User: The target is the rhodanese domain of the adenylyltransferase and sulfurtransferase UBA4 from Lodderomyces elongisporus: QSREHTLIDVRPKEQFEITNLPGSINLDWPLVFSKCDNDKIDLLLPQDITKADQLYVICRFGNDSQLATAKLIEAGYLNAKDIIGGLNKWSEDIDAAFP

The starting antibody Fv is: VH: QVQLVQSGAEVKKPGSSVKVSCKASGYTINGDYINWVRQAPGQGLEWMGEILVIFGLLYYNEKFKAKATITADKSTSTAYMELSSLRSEDTAVYYCARTDLETNAGMDYWGQGTTVTVSS VL: DIQMTQSPSSLSASVGDRVTITCRASQDISNRLNWYQQKPGKAPKLLIYYADKLESGVPSRFSGSGSGTDFTFTISSLQPEDIATYFCQQMSSYPITFGGGTKVEIK

Predicted complex (target, then binder):
């Protein structure tokens, strides 16, 4: 079993481009991902991401990432997990330098 | 100063259990994997398992899955490993070591080690 | 499990010598190979991560190279304080596994 993981940031692209966690991938929930058919989600992800991969999903406060995680699981990404509290909680608990 | 401080040495009888603690000072362990690694006298290093603290996710080496129970307490920044049904071959130094979730690189901070001696 | 075969198991060299240690993985681990130094009675210390990246504060005489299955660790000019056992460790797949170690001594 692989020990690697991928951080998926589901904030709007504009917010992601201002500041983001190093190595994370943007998957814009409001404009793109929420509207995507489940059978086409593979097209939104980098080619090297498989349904077996460990995905950790985050947004600003945790609301959109809960919905995005549920959609990923429905599409067969069964190892997707939501980071509770989002980037706001992340900056408080883990990386105080993150605005 | 990031430090992992482990509980003190233990001498235990066969069949008993021991719980080793690993407390972070100078930072919180929420963004870490906390690994447990053992080293029997004169031997190499064996990875026993880890906890990704933010999610409470546990990964065990199958060899130790029935022996070890790994937990963490976010509020005290302390990880624990409990060893059950101790036998003489469980005599070893037990280390905790962190890996940062963001970089996912190596085990960059290690505790000082806890010697567990199981005497017959 | 991925087996890490480390060689030699021990070596003796003089101060100033170039020391080379190899590590072979039983399967492709990409660049997910770390090197640790352990002095007697102490915890291991991370020297190299991602096969060739030097951990902060580690002297530049230490280096690593390789990818896939074959990896090399080098001390360019051995110093007295480098007496230790060195371990490789893969972090690509569970369970995480270490090599058997290489004991480095000074003549």

What site are we looking at?

Model: It spans the target's helical K89, W90, D93 and I94, strand residues L7, Y56 and I58, and loop residues including Q1 to R3, T6, L21, P22, Q54, I83 and D95. All structures and binding effects here are computed predictions, with no experimental measurements behind them. Numbering is sequential along each chain, and antibody residues are marked VH or VL. The starting design has no reliable pose on the target.

User: What happens with VH N to H at position 30 plus E to S at 50?

Model: The pair is predicted to be deleterious. It adds a ring to CDR-H1 and removes a charge from CDR-H2, but neither design docks convincingly, so contacts offer no explanation.

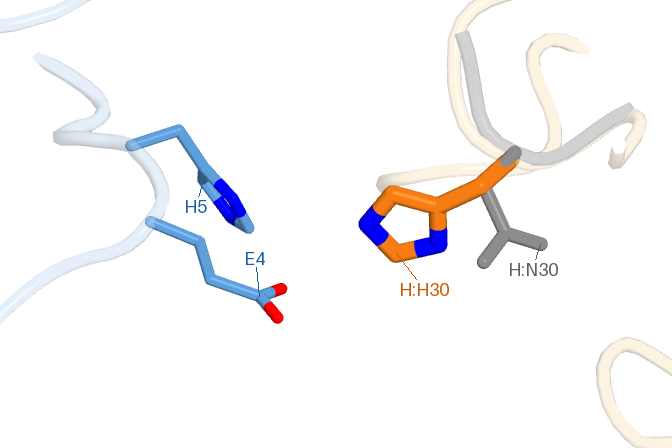
VH N30H near target E4 and H5, with the old binder laid onto the new pose, the old side chain gray, the new one orange and the target blue. These views use one predicted model apiece and draw its polar contacts as dashes; the text follows the consensus of the predictions, so the two can differ.

User: And VL I to Q at 96?

Model: This variant is expected to be a weaker binder than the start. A CDR-L3 side chain turns polar, and the pose remains uncertain.

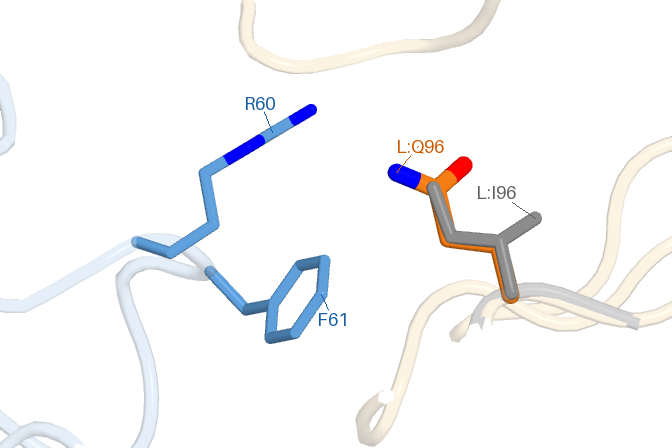
VL I96Q near target R60 and F61.

User: What about VH L to G at 57 and N to Q at 104, with VL S to D at 92 and Y to S at 94?

Model: Together they are predicted to be deleterious. Two large side chains shrink and a charge appears, with no dependable interface to show which matters.

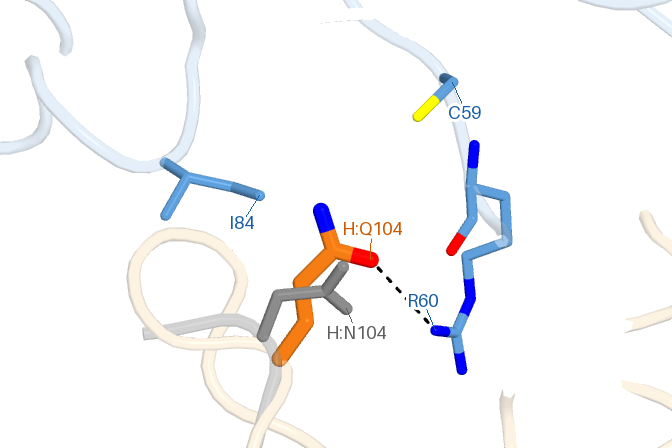
VH N104Q near target C59, R60 and I84.

User: VH L to W at 52?

Model: The predicted effect is neutral. Extra bulk in CDR-H2 doesn't settle the pose, so the start remains the best design so far.

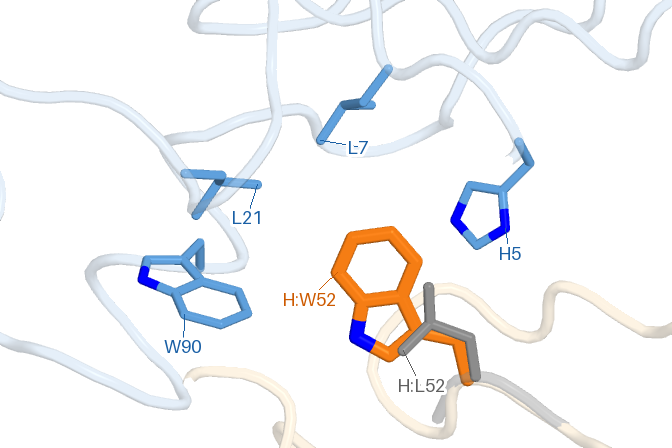
VH L52W near target H5, L7, L21 and W90.

User: How about VH T to L at 28 with L to Y at 101?

Model: This is expected to be a much stronger binder, and it becomes the best design so far. A credible pose emerges, with VH Y101 in CDR-H3 lying against target P22 and W90 and hydrogen bonding to the P22 backbone. Aromatic rings pair well with proline and tryptophan. VH L28 in CDR-H1 makes no lasting contact, so the tyrosine is the likelier cause, though the two aren't separated.

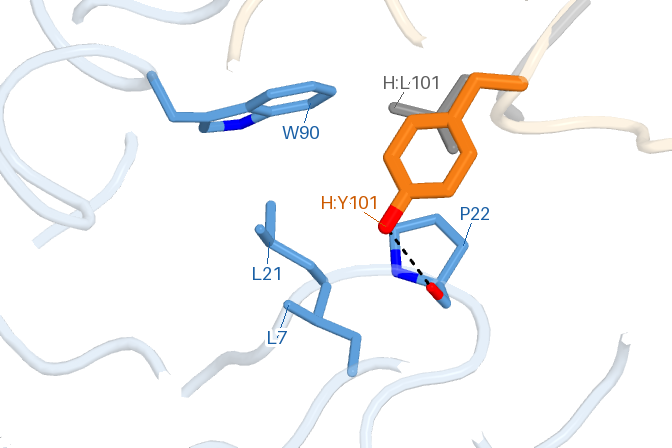
VH L101Y with target L7, L21, P22 and W90.

User: On that background, what does VL I to K at 96 do?

Model: It is predicted to be strongly deleterious. VL I96 rests against target R3, and with lysine the reliable pose disappears. Repulsion between the two positive charges is a plausible reason.

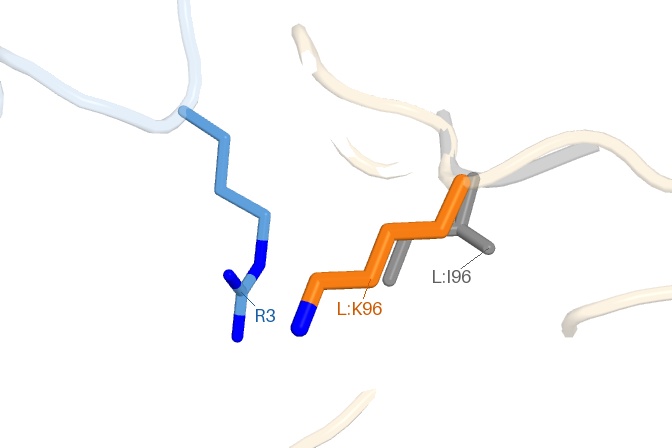
VL I96K beside target R3, laid onto the earlier design's pose.

User: And VH Y to W at 59 with E to D at 102?

Model: Expect a much weaker binder, with no trustworthy pose. Before the mutations, VH Y59 in CDR-H2 hydrogen bonds to target T6 and contacts T6 and Y56, while VH E102 lies against P22 and W90. Tryptophan lacks the hydroxyl and aspartate has less reach, so either could be responsible.

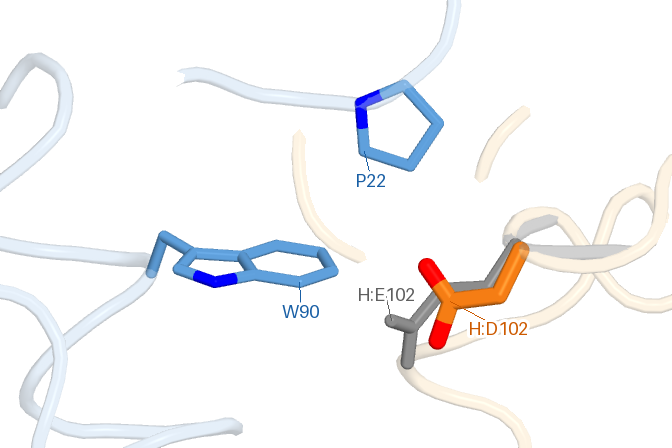
VH E102D with target P22 and W90, laid onto the earlier design's pose.

User: What of VH G to V at 56 and T to E at 99, with VL S to Y at 93 and I to Q at 96?

Model: The set is predicted to be beneficial, and all four carry forward. VH E99 in CDR-H3 forms a salt bridge with target R3, where threonine had no steady contact. VH V56 now grazes target Y56, VL Y93 rests on S2 where serine only brushed Q1 to R3, and VL Q96 keeps the R3 contact.

Elsewhere, VH Y59 moves its hydrogen bond from T6 to the Q54 backbone, VH N104 loses one to R3, and VH E102 leaves P22 and nears the like-charged D95. The salt bridge is an appealing explanation, but no variant isolates it.

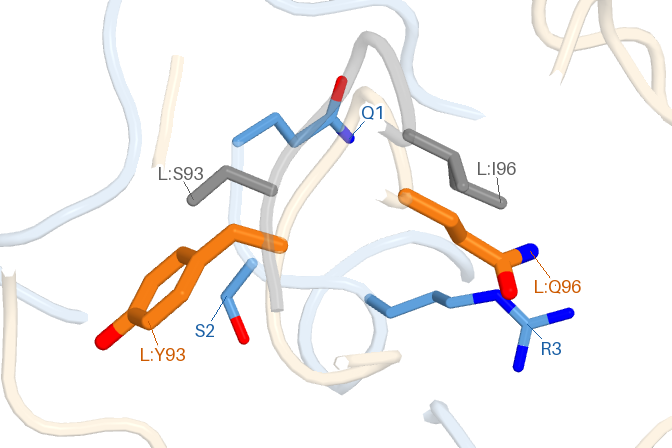
VL S93Y and I96Q with target Q1, S2 and R3.

User: What about VH N to S at 30, I to H at 54 and Y to R at 59, plus VL Y to S at 94?

Model: The prediction is strongly deleterious, and the pose becomes unreliable. VH N30 only skims target I94, but the other three are well engaged: VH I54 against K89, W90 and I94, VH Y59 against T6, Q54 and Y56, and VL Y94 against Q1, R3 and T6. Swapping those for more polar or smaller side chains probably removes several supports at once.

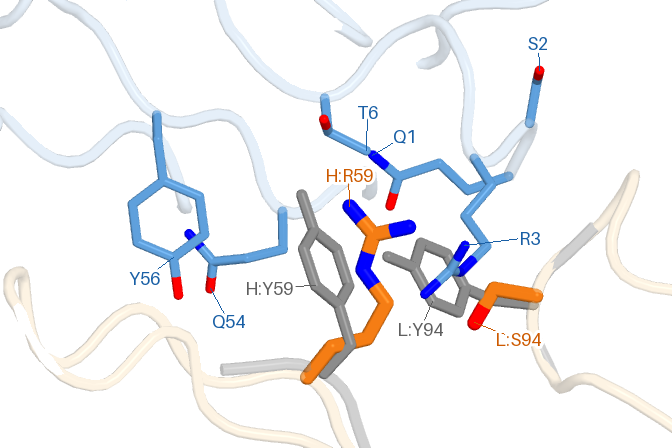
VH Y59R and VL Y94S with target Q1, S2, R3, T6, Q54 and Y56, laid onto the earlier design's pose.

User: VH L to I at 57, with VL Q back to I at 96?

Model: These are predicted to be neutral, and aren't kept. VH I57 covers target Y56 and I83 as leucine does, and VL I96 still meets R3. Barring effects that cancel, glutamine at VL 96 seems not to drive the earlier gain.

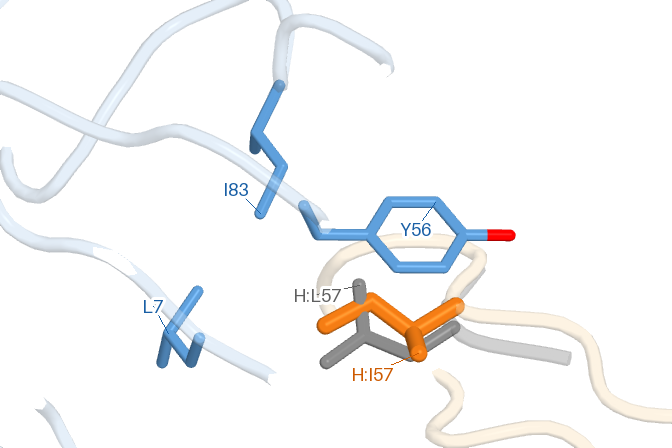
VH L57I with target L7, Y56 and I83.

User: And VH Y to F at 101?

Model: A much weaker binder is expected. Phenylalanine still contacts target P22 and W90, and adds L21, but cannot hydrogen bond to the P22 backbone. VH Y33 and F55 also lose contact with R3 and K89, respectively. Only a hydroxyl is removed, which suggests that its bond anchors the loop.

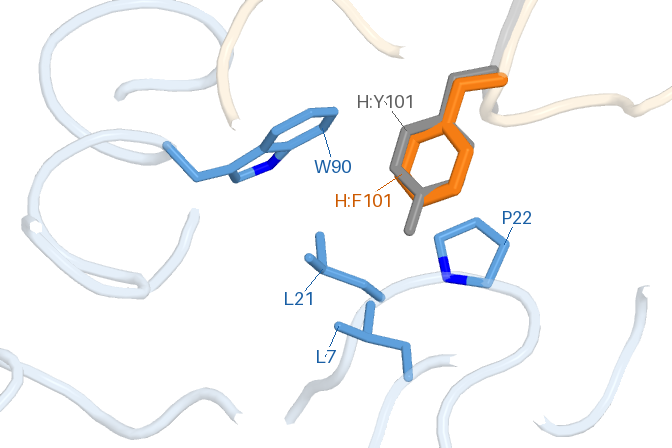
VH Y101F with target L7, L21, P22 and W90.

User: What does VH I to F at 29 do?

Model: It is predicted to be beneficial, giving a new best design so far. Neither side chain at this CDR-H1 position holds a target contact. VH L57 gains target L7 while VH Y33 loses R3, so the loops may shift, but the contacts don't clearly explain the gain.

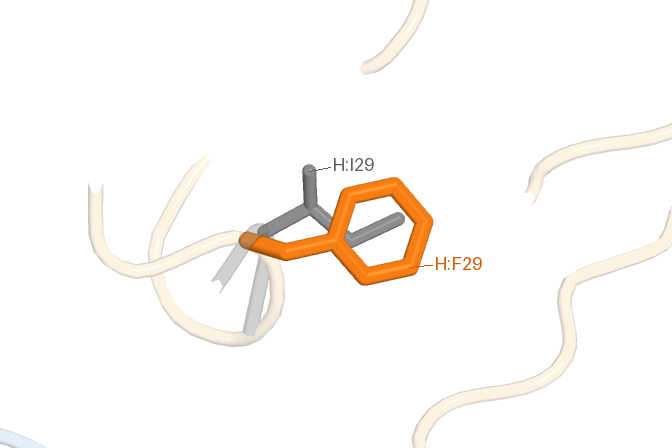
VH I29F, with no target residue close enough to draw.

User: VH L to M at 57 with Y to L at 101?

Model: This variant is expected to bind more weakly. VH M57 keeps target L7, Y56 and I83. VH L101 keeps P22 and W90 but loses the backbone hydrogen bond, and VH E102 slips off W90. The missing hydroxyl is again a likely cause, though methionine may contribute.

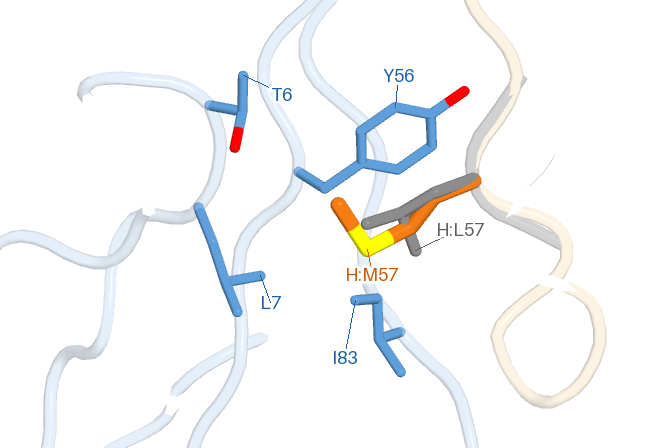
VH L57M with target T6, L7, Y56 and I83.

User: What about VH G to N at 31, V to G at 56 and L to I at 57, with VL Q to I at 96?

Model: The combination is predicted to be strongly deleterious. VH N31 presses on target I94, where glycine only brushes W90 and I94. VH G56 gives up target Y56, and VH I57 loses L7. VL I96 keeps R3, but VL M91 loses it and VL Y94 loses T6. Since the two isoleucines were tolerated earlier, suspicion falls on VH 31 and 56, although the background now differs.

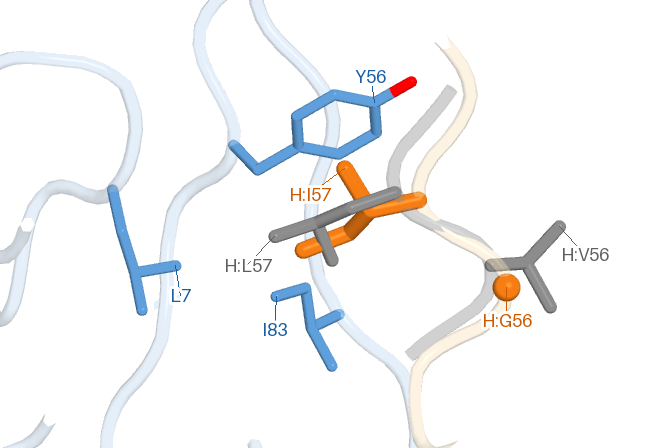
VH L57I and V56G with target L7, Y56 and I83.

User: And VH N to R at 104?

Model: It comes out neutral in the predictions and isn't kept. Asparagine at this CDR-H3 position only grazes target R3 and P22. Arginine contacts P22, hydrogen bonds to the R3 backbone and forms a salt bridge with E4, as does VL R32. However, it also puts positive charge near R3, and VL M91 loses its R3 contact, which may offset those gains.

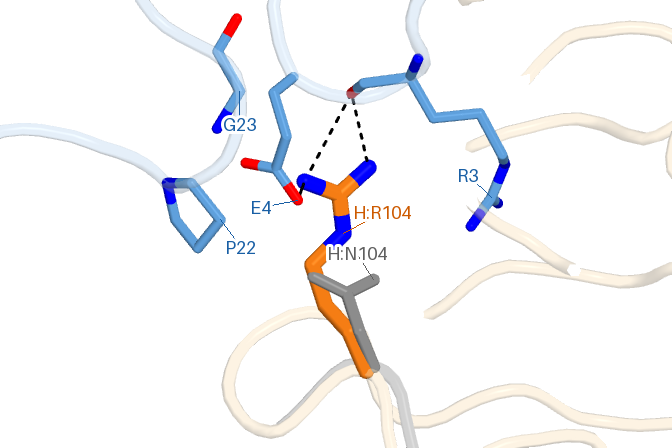
VH N104R with target R3, E4, P22 and G23.

User: Which design is best overall?

Model: The one combining VH L28, F29, V56, E99 and Y101 with VL Y93 and Q96. It has a confidently modelled interface and is expected to be a much stronger binder than the start: VH: QVQLVQSGAEVKKPGSSVKVSCKASGYLFNGDYINWVRQAPGQGLEWMGEILVIFVLLYYNEKFKAKATITADKSTSTAYMELSSLRSEDTAVYYCAREDYETNAGMDYWGQGTTVTVSS VL: DIQMTQSPSSLSASVGDRVTITCRASQDISNRLNWYQQKPGKAPKLLIYYADKLESGVPSRFSGSGSGTDFTFTISSLQPEDIATYFCQQMSYYPQTFGGGTKVEIK

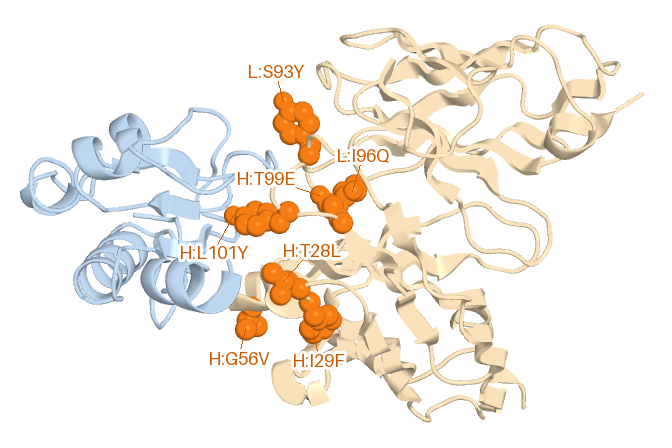
The final complex, with the target pale blue, the binder pale orange and side chains that differ from the start as orange spheres.

User: So what does this target want from a binder?

Model: The predictions favor tyrosine at VH 101, with its ring against target P22 and W90 and its hydroxyl bonded to the P22 backbone. They favor hydrophobic side chains in CDR-H2: VH I54 against K89, W90 and I94, VH F55 against L21, I58, I83 and W90, and VH L57 against L7, Y56 and I83. Tyrosines at VH 59 and VL 94 cover the area around T6, though none of these supporting positions is tested alone.

Around target R3, the favored design has salt bridges from VH E50 and E99, an uncharged residue at VL 96, and CDR-L3 backbone hydrogen bonds to Q1 and R3. Phenylalanine at VH 29 appears to help indirectly. The predictions argue against lysine at VL 96, losing the hydroxyl at VH 101, and replacing several of the large contact residues at once.